The target is prefoldin subunit alpha.

Target sequence: MGKKNLAMDPAKKVEDEFRRLSIEIRLLEETARTLQSRLNLVNTAIADMTYAHSTLEGLEEKKEGSELLIHVGGNSYIRAKLHEPDKVIVGMGAGVSIDKTLGDAKEIIKKRFEGLGETRKSLEQRFSQVAQKINEDQAMLEELAAELRKGKASQNV

Starting minibinder: SSNFTLEEAKELITDIYKGWESFVSDGAGNSAEIRAEAESLLKKALKAKSPEEVDRYRRQMIDVMAR

The two are predicted to dock like this:
């Protein structure tokens, strides 16, 4: 005769699925924390680009020799005079900075802002997917927990 | 059950793998064998043609990560 077909008993299958979902929820929660940390960094970078854009707009109305206040920390400033008002030194990465016109610098900042916005949108969409899966898994976990309690109550007559 | 598209399912398993890979202090997968097996399942999932197939690989990958 053939070998016995040993299927896992129904209670063991429920216990194994409960354990698997518990592990998955933990991993999804770690993923969600990672995505939130990345969103925080992107939001900080977006705020920085927004400030840079506002500053460059303010420079458009300034002339050679216009007085500026340069922040030096500790809520303190020095007075300076604007030199070459239509040129801006823009960091390009890898420790490199180059001279750009004010218009070109604004365009670079705008493109960086737009790229950060796309990254933020992608991270938000991924976070939403992870959150949805957590909610689905938690609901299933509650169903399995109730099934396990019901089975144990039947055994403890 | 979720109604994730194929691409959303692939994004989810990828995010789970990356989150697990960065996991160091909680007694997470500690052998080159476990990492290689999880990565193999990820690669198979990324070649899958349906969300259901991706989900099957995700379940297998969770079992590997739980070792």
């Amino acid at each position: 005769m053939g070998k016995k077909n040993l299927a896992m008993d129904p209670a063991k299958k429920v216990e194994d699925e409960f354990r698997r979902l518990s592990i998955e929820i933990r991993l999804l929660e770690e993923t969600a924390r990672t995505l939130q940390s990345r969103l925080n960094l992107v939001n900080t970078a977006i705020a920085d680009m927004t400030y840079a854009h506002s500053t460059l707009e303010g420079l458009e109305e300034k002339k050679e020799g216009s007085e500026l206040l340069i922040h030096v920390g500790g809520n303190s400033y020095i007075r300076a005079k604007l030199h070459e008002p239509d040129k801006v030194i823009v960091g390009m990465g890898a420790g490199v900075s180059i001279d750009k016109t004010l218009g070109d610098a604004k365009e670079i900042i705008k493109k960086r802002f737009e790229g950060l916005g796309e990254t933020r949108k992608s991270l938000e969409q991924r976070f939403s997917q992870v959150a949805q899966k957590i909610n689905e898994d938690q609901a299933m976990l509650e169903e399995l927990a109730a099934e396990l309690r019901k089975g144990k109550a039947s055994q403890n007559v | 059950s979720s109604n994730f598209t194929l691409e959303e399912a692939k994004e989810l398993i990828t995010d789970i793998y990356k989150g697990w890979e960065s996991f160091v202090s909680d007694g997470a997968g500690n052998s080159a064998e476990i990492r290689a097996e999880a990565e193999s399942l990820l690669k198979k999932a990324l070649k899958a043609k349906s969300p259901e197939e991706v989900d099957r690989y995700r379940r297998q990958m969770i079992d590997v990560m739980a070792r």

Every structure and every verdict on binding here is computed, not measured.

Binder loop residue F4 packs against target Q129, Q132 and K133. How does F4→L compare with the parent, the best design so far?

Prediction: A loss. Leucine only grazes Q129, and binder E11 and L12 also lose contacts. The broad aromatic ring probably covers these long side chains better.

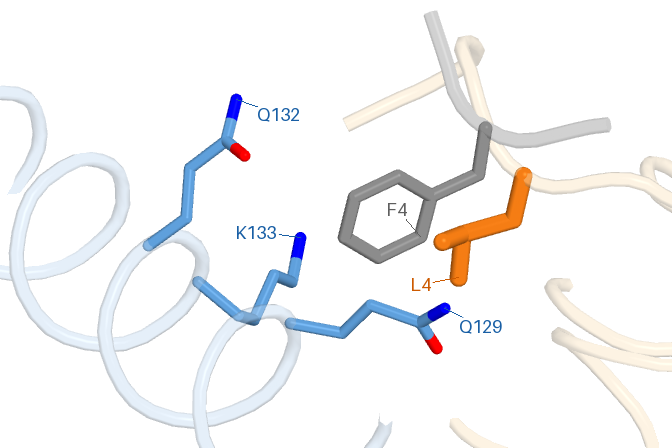
F4→L beside target Q129, Q132 and K133, with the old side chain gray, the new one orange and target residues blue. Dashes in these pictures mark polar contacts in a single prediction; the discussion ignores those that don't recur across predictions.

In binder helix 3, I62 rests on target I23 and E24. What does I62→M do?

Prediction: It is computed to be highly unfavorable, and the mutant has no reliable pose. The site may prefer a compact, β-branched side chain to a long, flexible one.

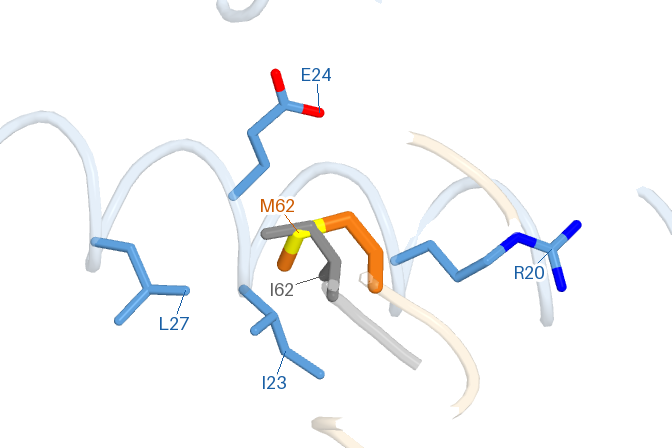
I62→M with target R20, I23, E24 and L27.

D15, in binder helix 1, forms a salt bridge with target R126 and a backbone hydrogen bond with target T31. What follows from D15→N?

Prediction: A large loss, with the binder's placement left uncertain. Asparagine keeps the size but removes the charge, suggesting that the pairing with R126 is an anchor.

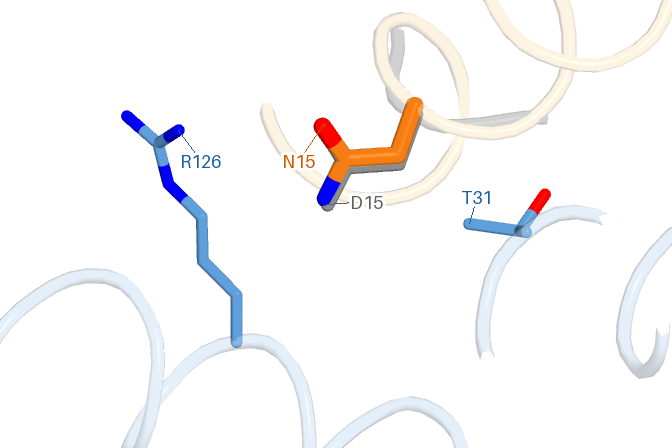
D15→N with target T31 and R126.

R59, in binder helix 3, forms a salt bridge with target E17 while lying against the like-charged target R20. How does R59→L fare?

Prediction: The mutant is inferior by the score. Leucine merely brushes target R20 and E24. Binder I62, M65 and A66 gain contacts, but F4, E11 and L12 lose some, so a shift in the binder's seating may be responsible.

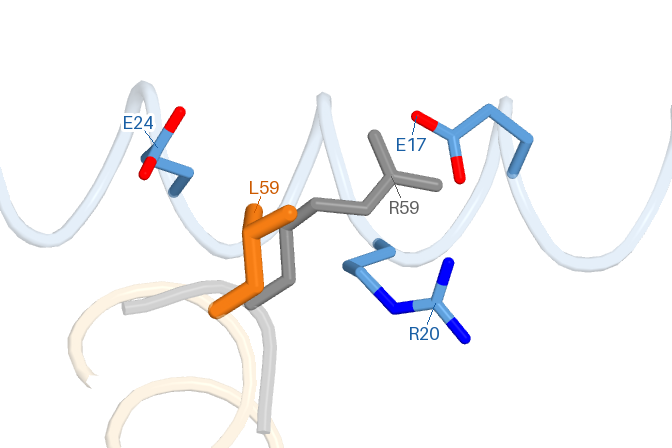
R59→L with target E17, R20 and E24.

Binder E8, in helix 1, leans on target Q129. What happens with E8→D?

Prediction: A loss. Aspartate hydrogen-bonds to target Q125 and Q129, yet binder F4 leaves target Q132 and K133, and binder E11 loses its bond to Q129. The shorter side chain may make its bonds at its neighbors' expense.

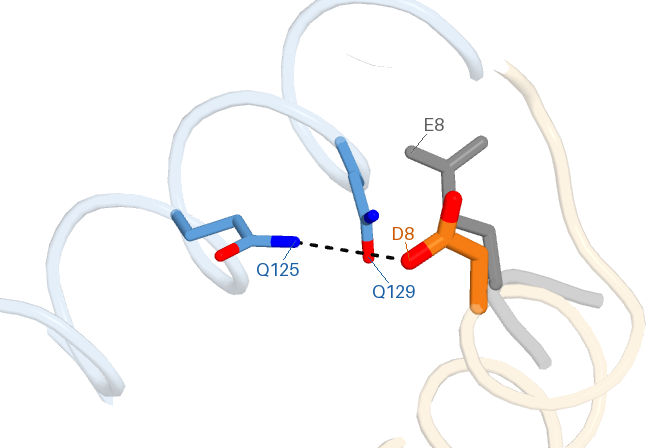
E8→D with target Q125 and Q129.

Binder F4 still lies across target Q129, Q132 and K133. What is the effect of F4→Y?

Prediction: The mutation is computed to be unfavorable. Tyrosine makes no lasting target contact, and binder E11 and L12 lose contacts too. The added hydroxyl may not fit, so an aromatic ring alone seems insufficient.

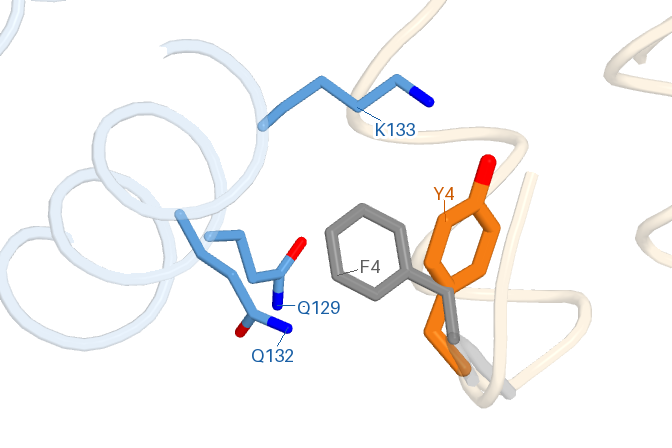
F4→Y with target Q129, Q132 and K133.

L12, in binder helix 1, packs against target V130 and K133. How does L12→Q fare?

Prediction: It is far inferior by the score, and no dependable pose emerges. A polar amide is probably costly to bury against valine and the hydrocarbon stem of lysine.

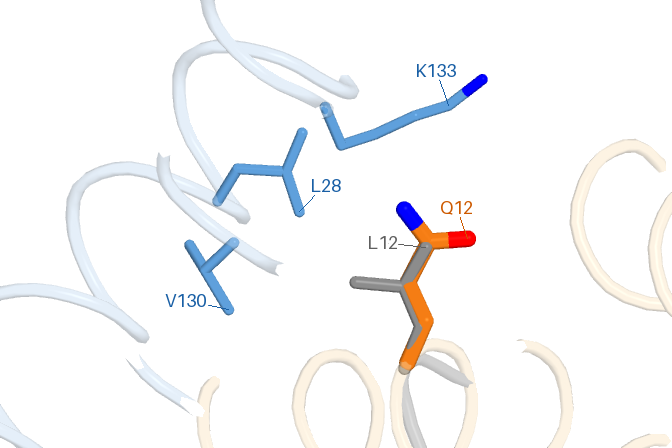
L12→Q, laid onto the parent's pose, with target L28, V130 and K133.

What if the same binder leucine, against target V130 and K133, undergoes L12→M?

Prediction: A gain, and this mutant becomes the parent. Methionine keeps K133 and trades V130 for target L28 and Q129. Binder S2 gains a hydrogen bond to target E136, while binder E11 loses its bond to Q129. A longer, flexible nonpolar chain seems well suited to spanning these two stretches of the target.

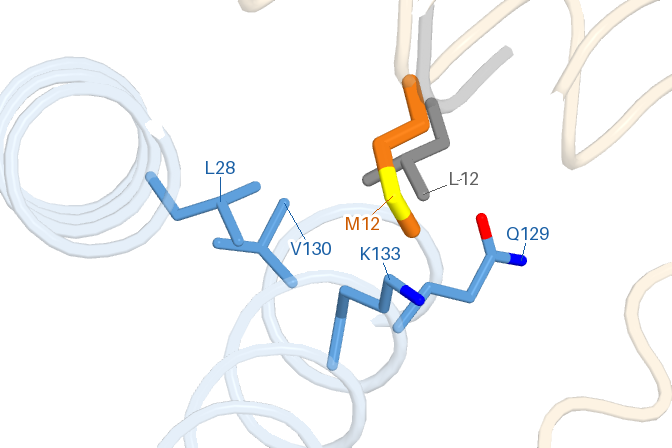
L12→M with target L28, Q129, V130 and K133.

Binder E8 continues to touch target Q129. What does E8→T bring?

Prediction: A loss. Threonine still meets Q129, and binder M12 picks up target V130, but binder F4 slips off target Q132. As with aspartate, a short side chain may support the neighboring packing poorly.

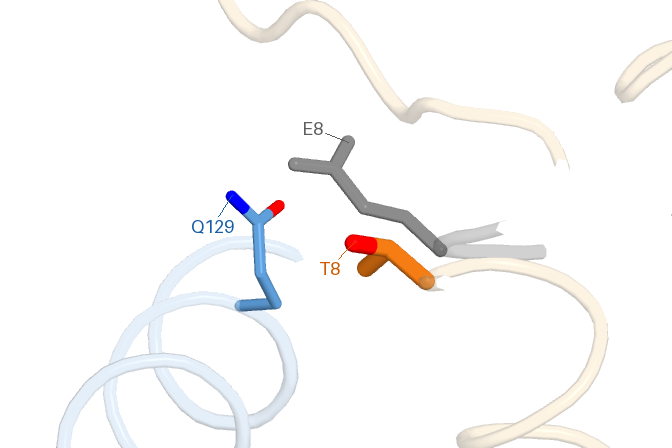
E8→T with target Q129.

In binder helix 3, I62 now contacts target I23, E24 and L27, and D63 forms a salt bridge with target R20. How do I62→T and D63→S fare together?

Prediction: The mutant is superior by the score, and both mutations are carried forward. T62 hydrogen-bonds to R20 and E24, while S63 packs against R20. Binder F23 and A66 gain contacts with target R26 and R19, respectively, though binder R58 nears the like-charged R20. Threonine's hydroxyl plausibly suits this charged patch, but neither mutation can be credited alone.

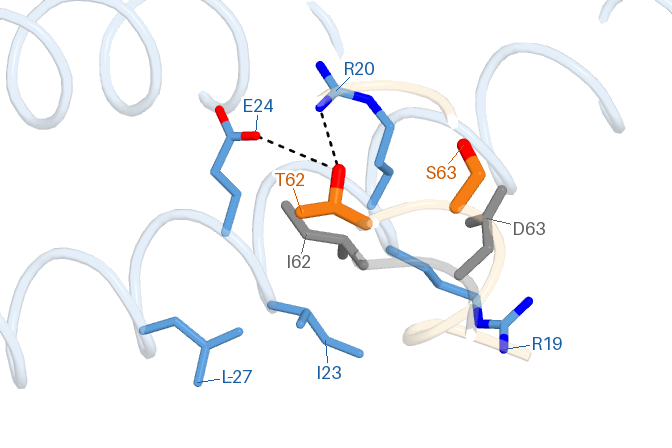
I62→T and D63→S with target R19, R20, I23, E24 and L27.

M65, in binder helix 3, only skims target I23 and L27. What comes of M65→W?

Prediction: It is computed to be unfavorable. Tryptophan packs against both residues, but binder T62 loses its hydrogen bond to target E24. The bulky ring may disturb a more valuable interaction.

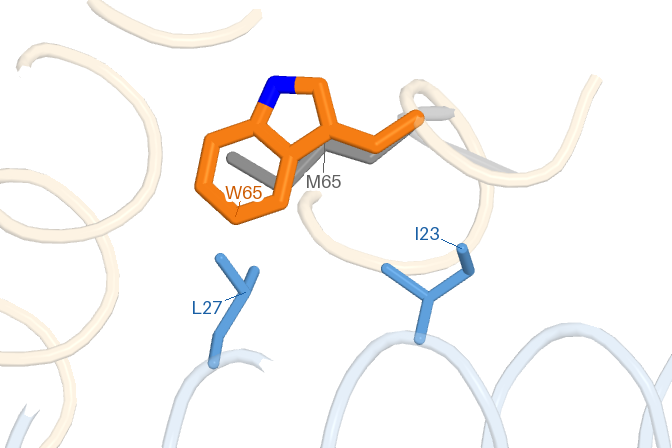
M65→W with target I23 and L27.

Binder T62 hydrogen-bonds to target R20 and E24, and binder M65 lightly touches target I23 and L27. What results from T62→I with M65→L?

Prediction: A large loss. I62 packs against I23, E24 and L27 without those bonds, and L65 meets L27. Binder I16 and W20 lose L27, and binder D15 stops packing on target T31. Helix 3 may be displacing helix 1, though the two mutations' effects cannot be separated.

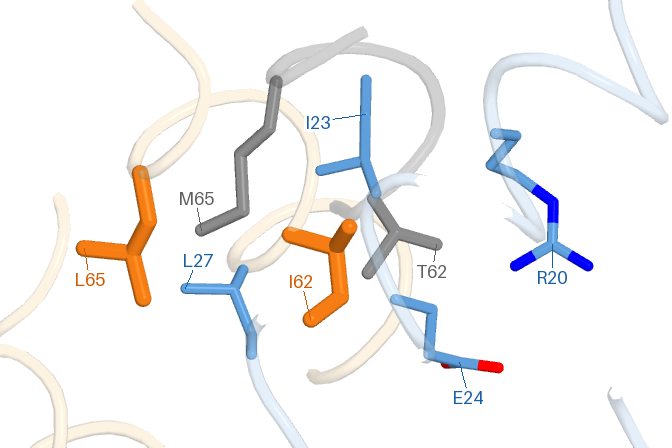
T62→I and M65→L with target R20, I23, E24 and L27.

Binder E8 now both packs against target Q129 and hydrogen-bonds to it. How does E8→Y compare?

Prediction: The score is about level, and the parent stays. Tyrosine lies along target Q125, R126 and Q129 and bonds to Q125, while binder F4 loses Q129. These changes may cancel, and reach seems to matter more here than charge.

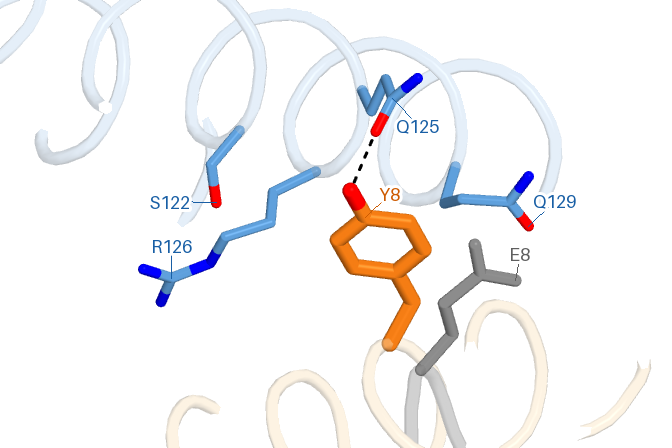
E8→Y with target S122, Q125, R126 and Q129.

G19, in binder helix 1, makes only faint contact with target L27 and E30. What does G19→A do?

Prediction: It is computed to be favorable and gives the new parent. Alanine packs against both residues, and binder D15 regains its backbone hydrogen bond with target T31. The methyl group likely fills a small gap, and alanine also stabilizes helices better than glycine.

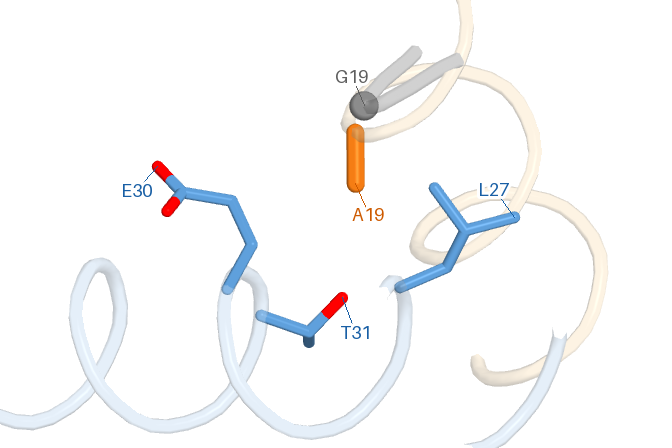
G19→A with target L27, E30 and T31.

Binder F23, in helix 1, rests on target L27 and E30, and binder R59 on target R20. What happens with F23→L plus R59→E?

Prediction: Little changes by the score, and neither is kept. L23 just grazes target R26 and L27, while E59 still packs against R20. Either both mutations are neutral or they offset each other.

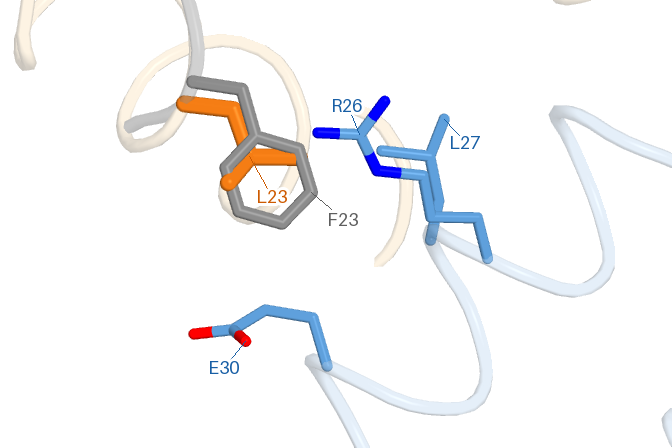
F23→L with target R26, L27 and E30.

I16, in binder helix 1, packs against target L27 and L28. How does I16→E fare?

Prediction: The mutant is far inferior by the score. Glutamate keeps L27 but loses L28 and sits near the negative target E24. Binder F4, E11 and D15 also lose contacts. Burying a charge beside leucines, close to a like charge, is the likely cost.

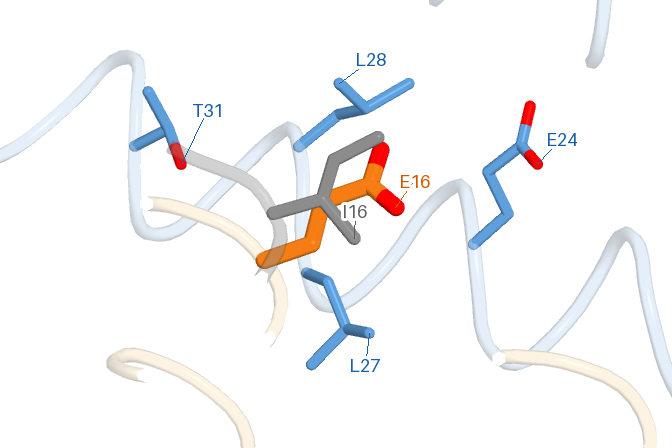
I16→E with target E24, L27, L28 and T31.

Binder R59 lies against target R20. What does R59→E do alone?

Prediction: It is computed to be roughly neutral and is not adopted. Glutamate packs against R20 without forming a salt bridge. In this parent R59 no longer pairs with target E17, which may explain why its charge matters little.

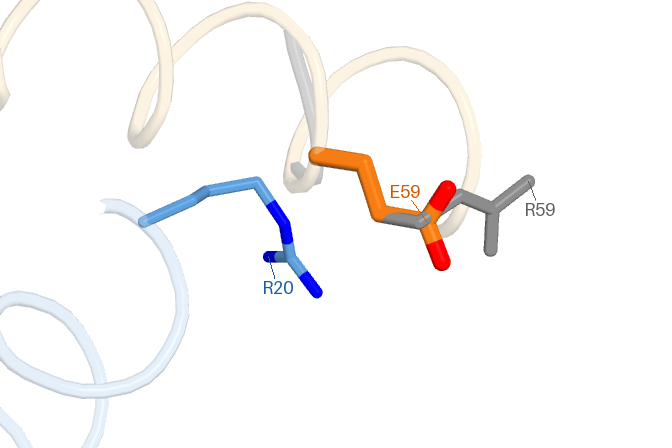
R59→E with target R20.

Binder F23 covers target L27 and E30. What does F23→L do alone?

Prediction: Neither a clear gain nor a clear loss, so the parent stands. Leucine only brushes target R26 and L27, suggesting that the ring's packing contributes little.

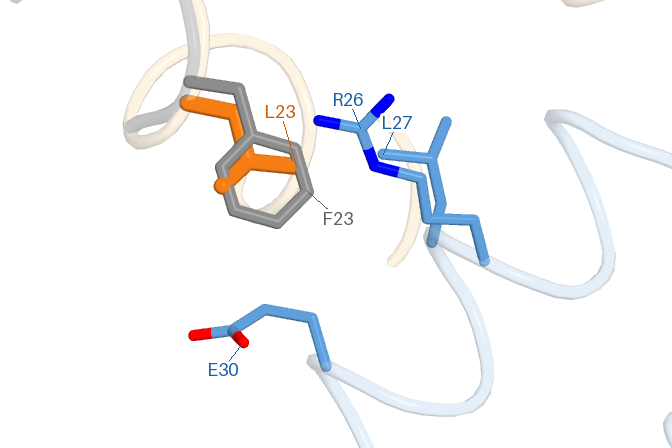
F23→L with target R26, L27 and E30.

The best design carries L12→M, G19→A, I62→T and D63→S. It is far superior to the start by the score, and its interface is predicted with confidence.

Final sequence: SSNFTLEEAKEMITDIYKAWESFVSDGAGNSAEIRAEAESLLKKALKAKSPEEVDRYRRQMTSVMAR

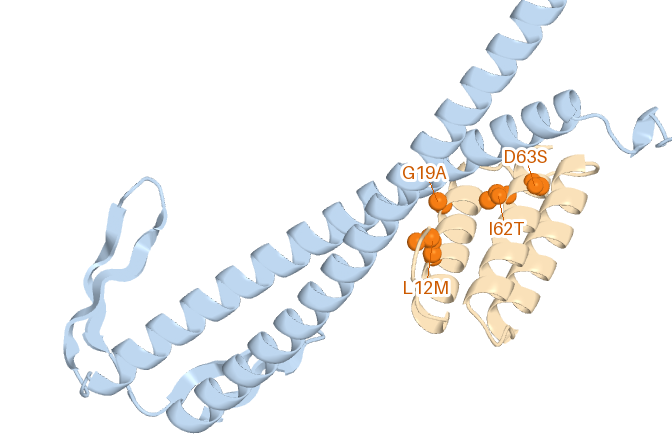
The whole final complex, with the target pale blue, the binder pale orange and side chains that differ from the start as orange spheres.

For this target, the predictions favor a nonpolar center on binder helix 1: methionine at 12 reaching target L28, Q129 and K133, isoleucine at 16 against target L27 and L28, and alanine at 19 against target L27 and E30. Around it, they favor phenylalanine at binder position 4, a long side chain at 8 beside target Q129, and aspartate at 15 paired with target R126. On helix 3, the charged target residues R20 and E24 appear best met by small hydroxyl side chains, threonine at 62 together with serine at 63.

Binder position 23 tolerates leucine and 59 tolerates glutamate, although leucine at 59 brings a predicted loss in the starting design. The predictions argue against polar or charged residues at 12 and 16, removing the charge at 15, leucine or tyrosine at 4, short side chains at 8, methionine at 62 and tryptophan at 65. Extra contacts at one position tend not to help when they cost the neighbors theirs.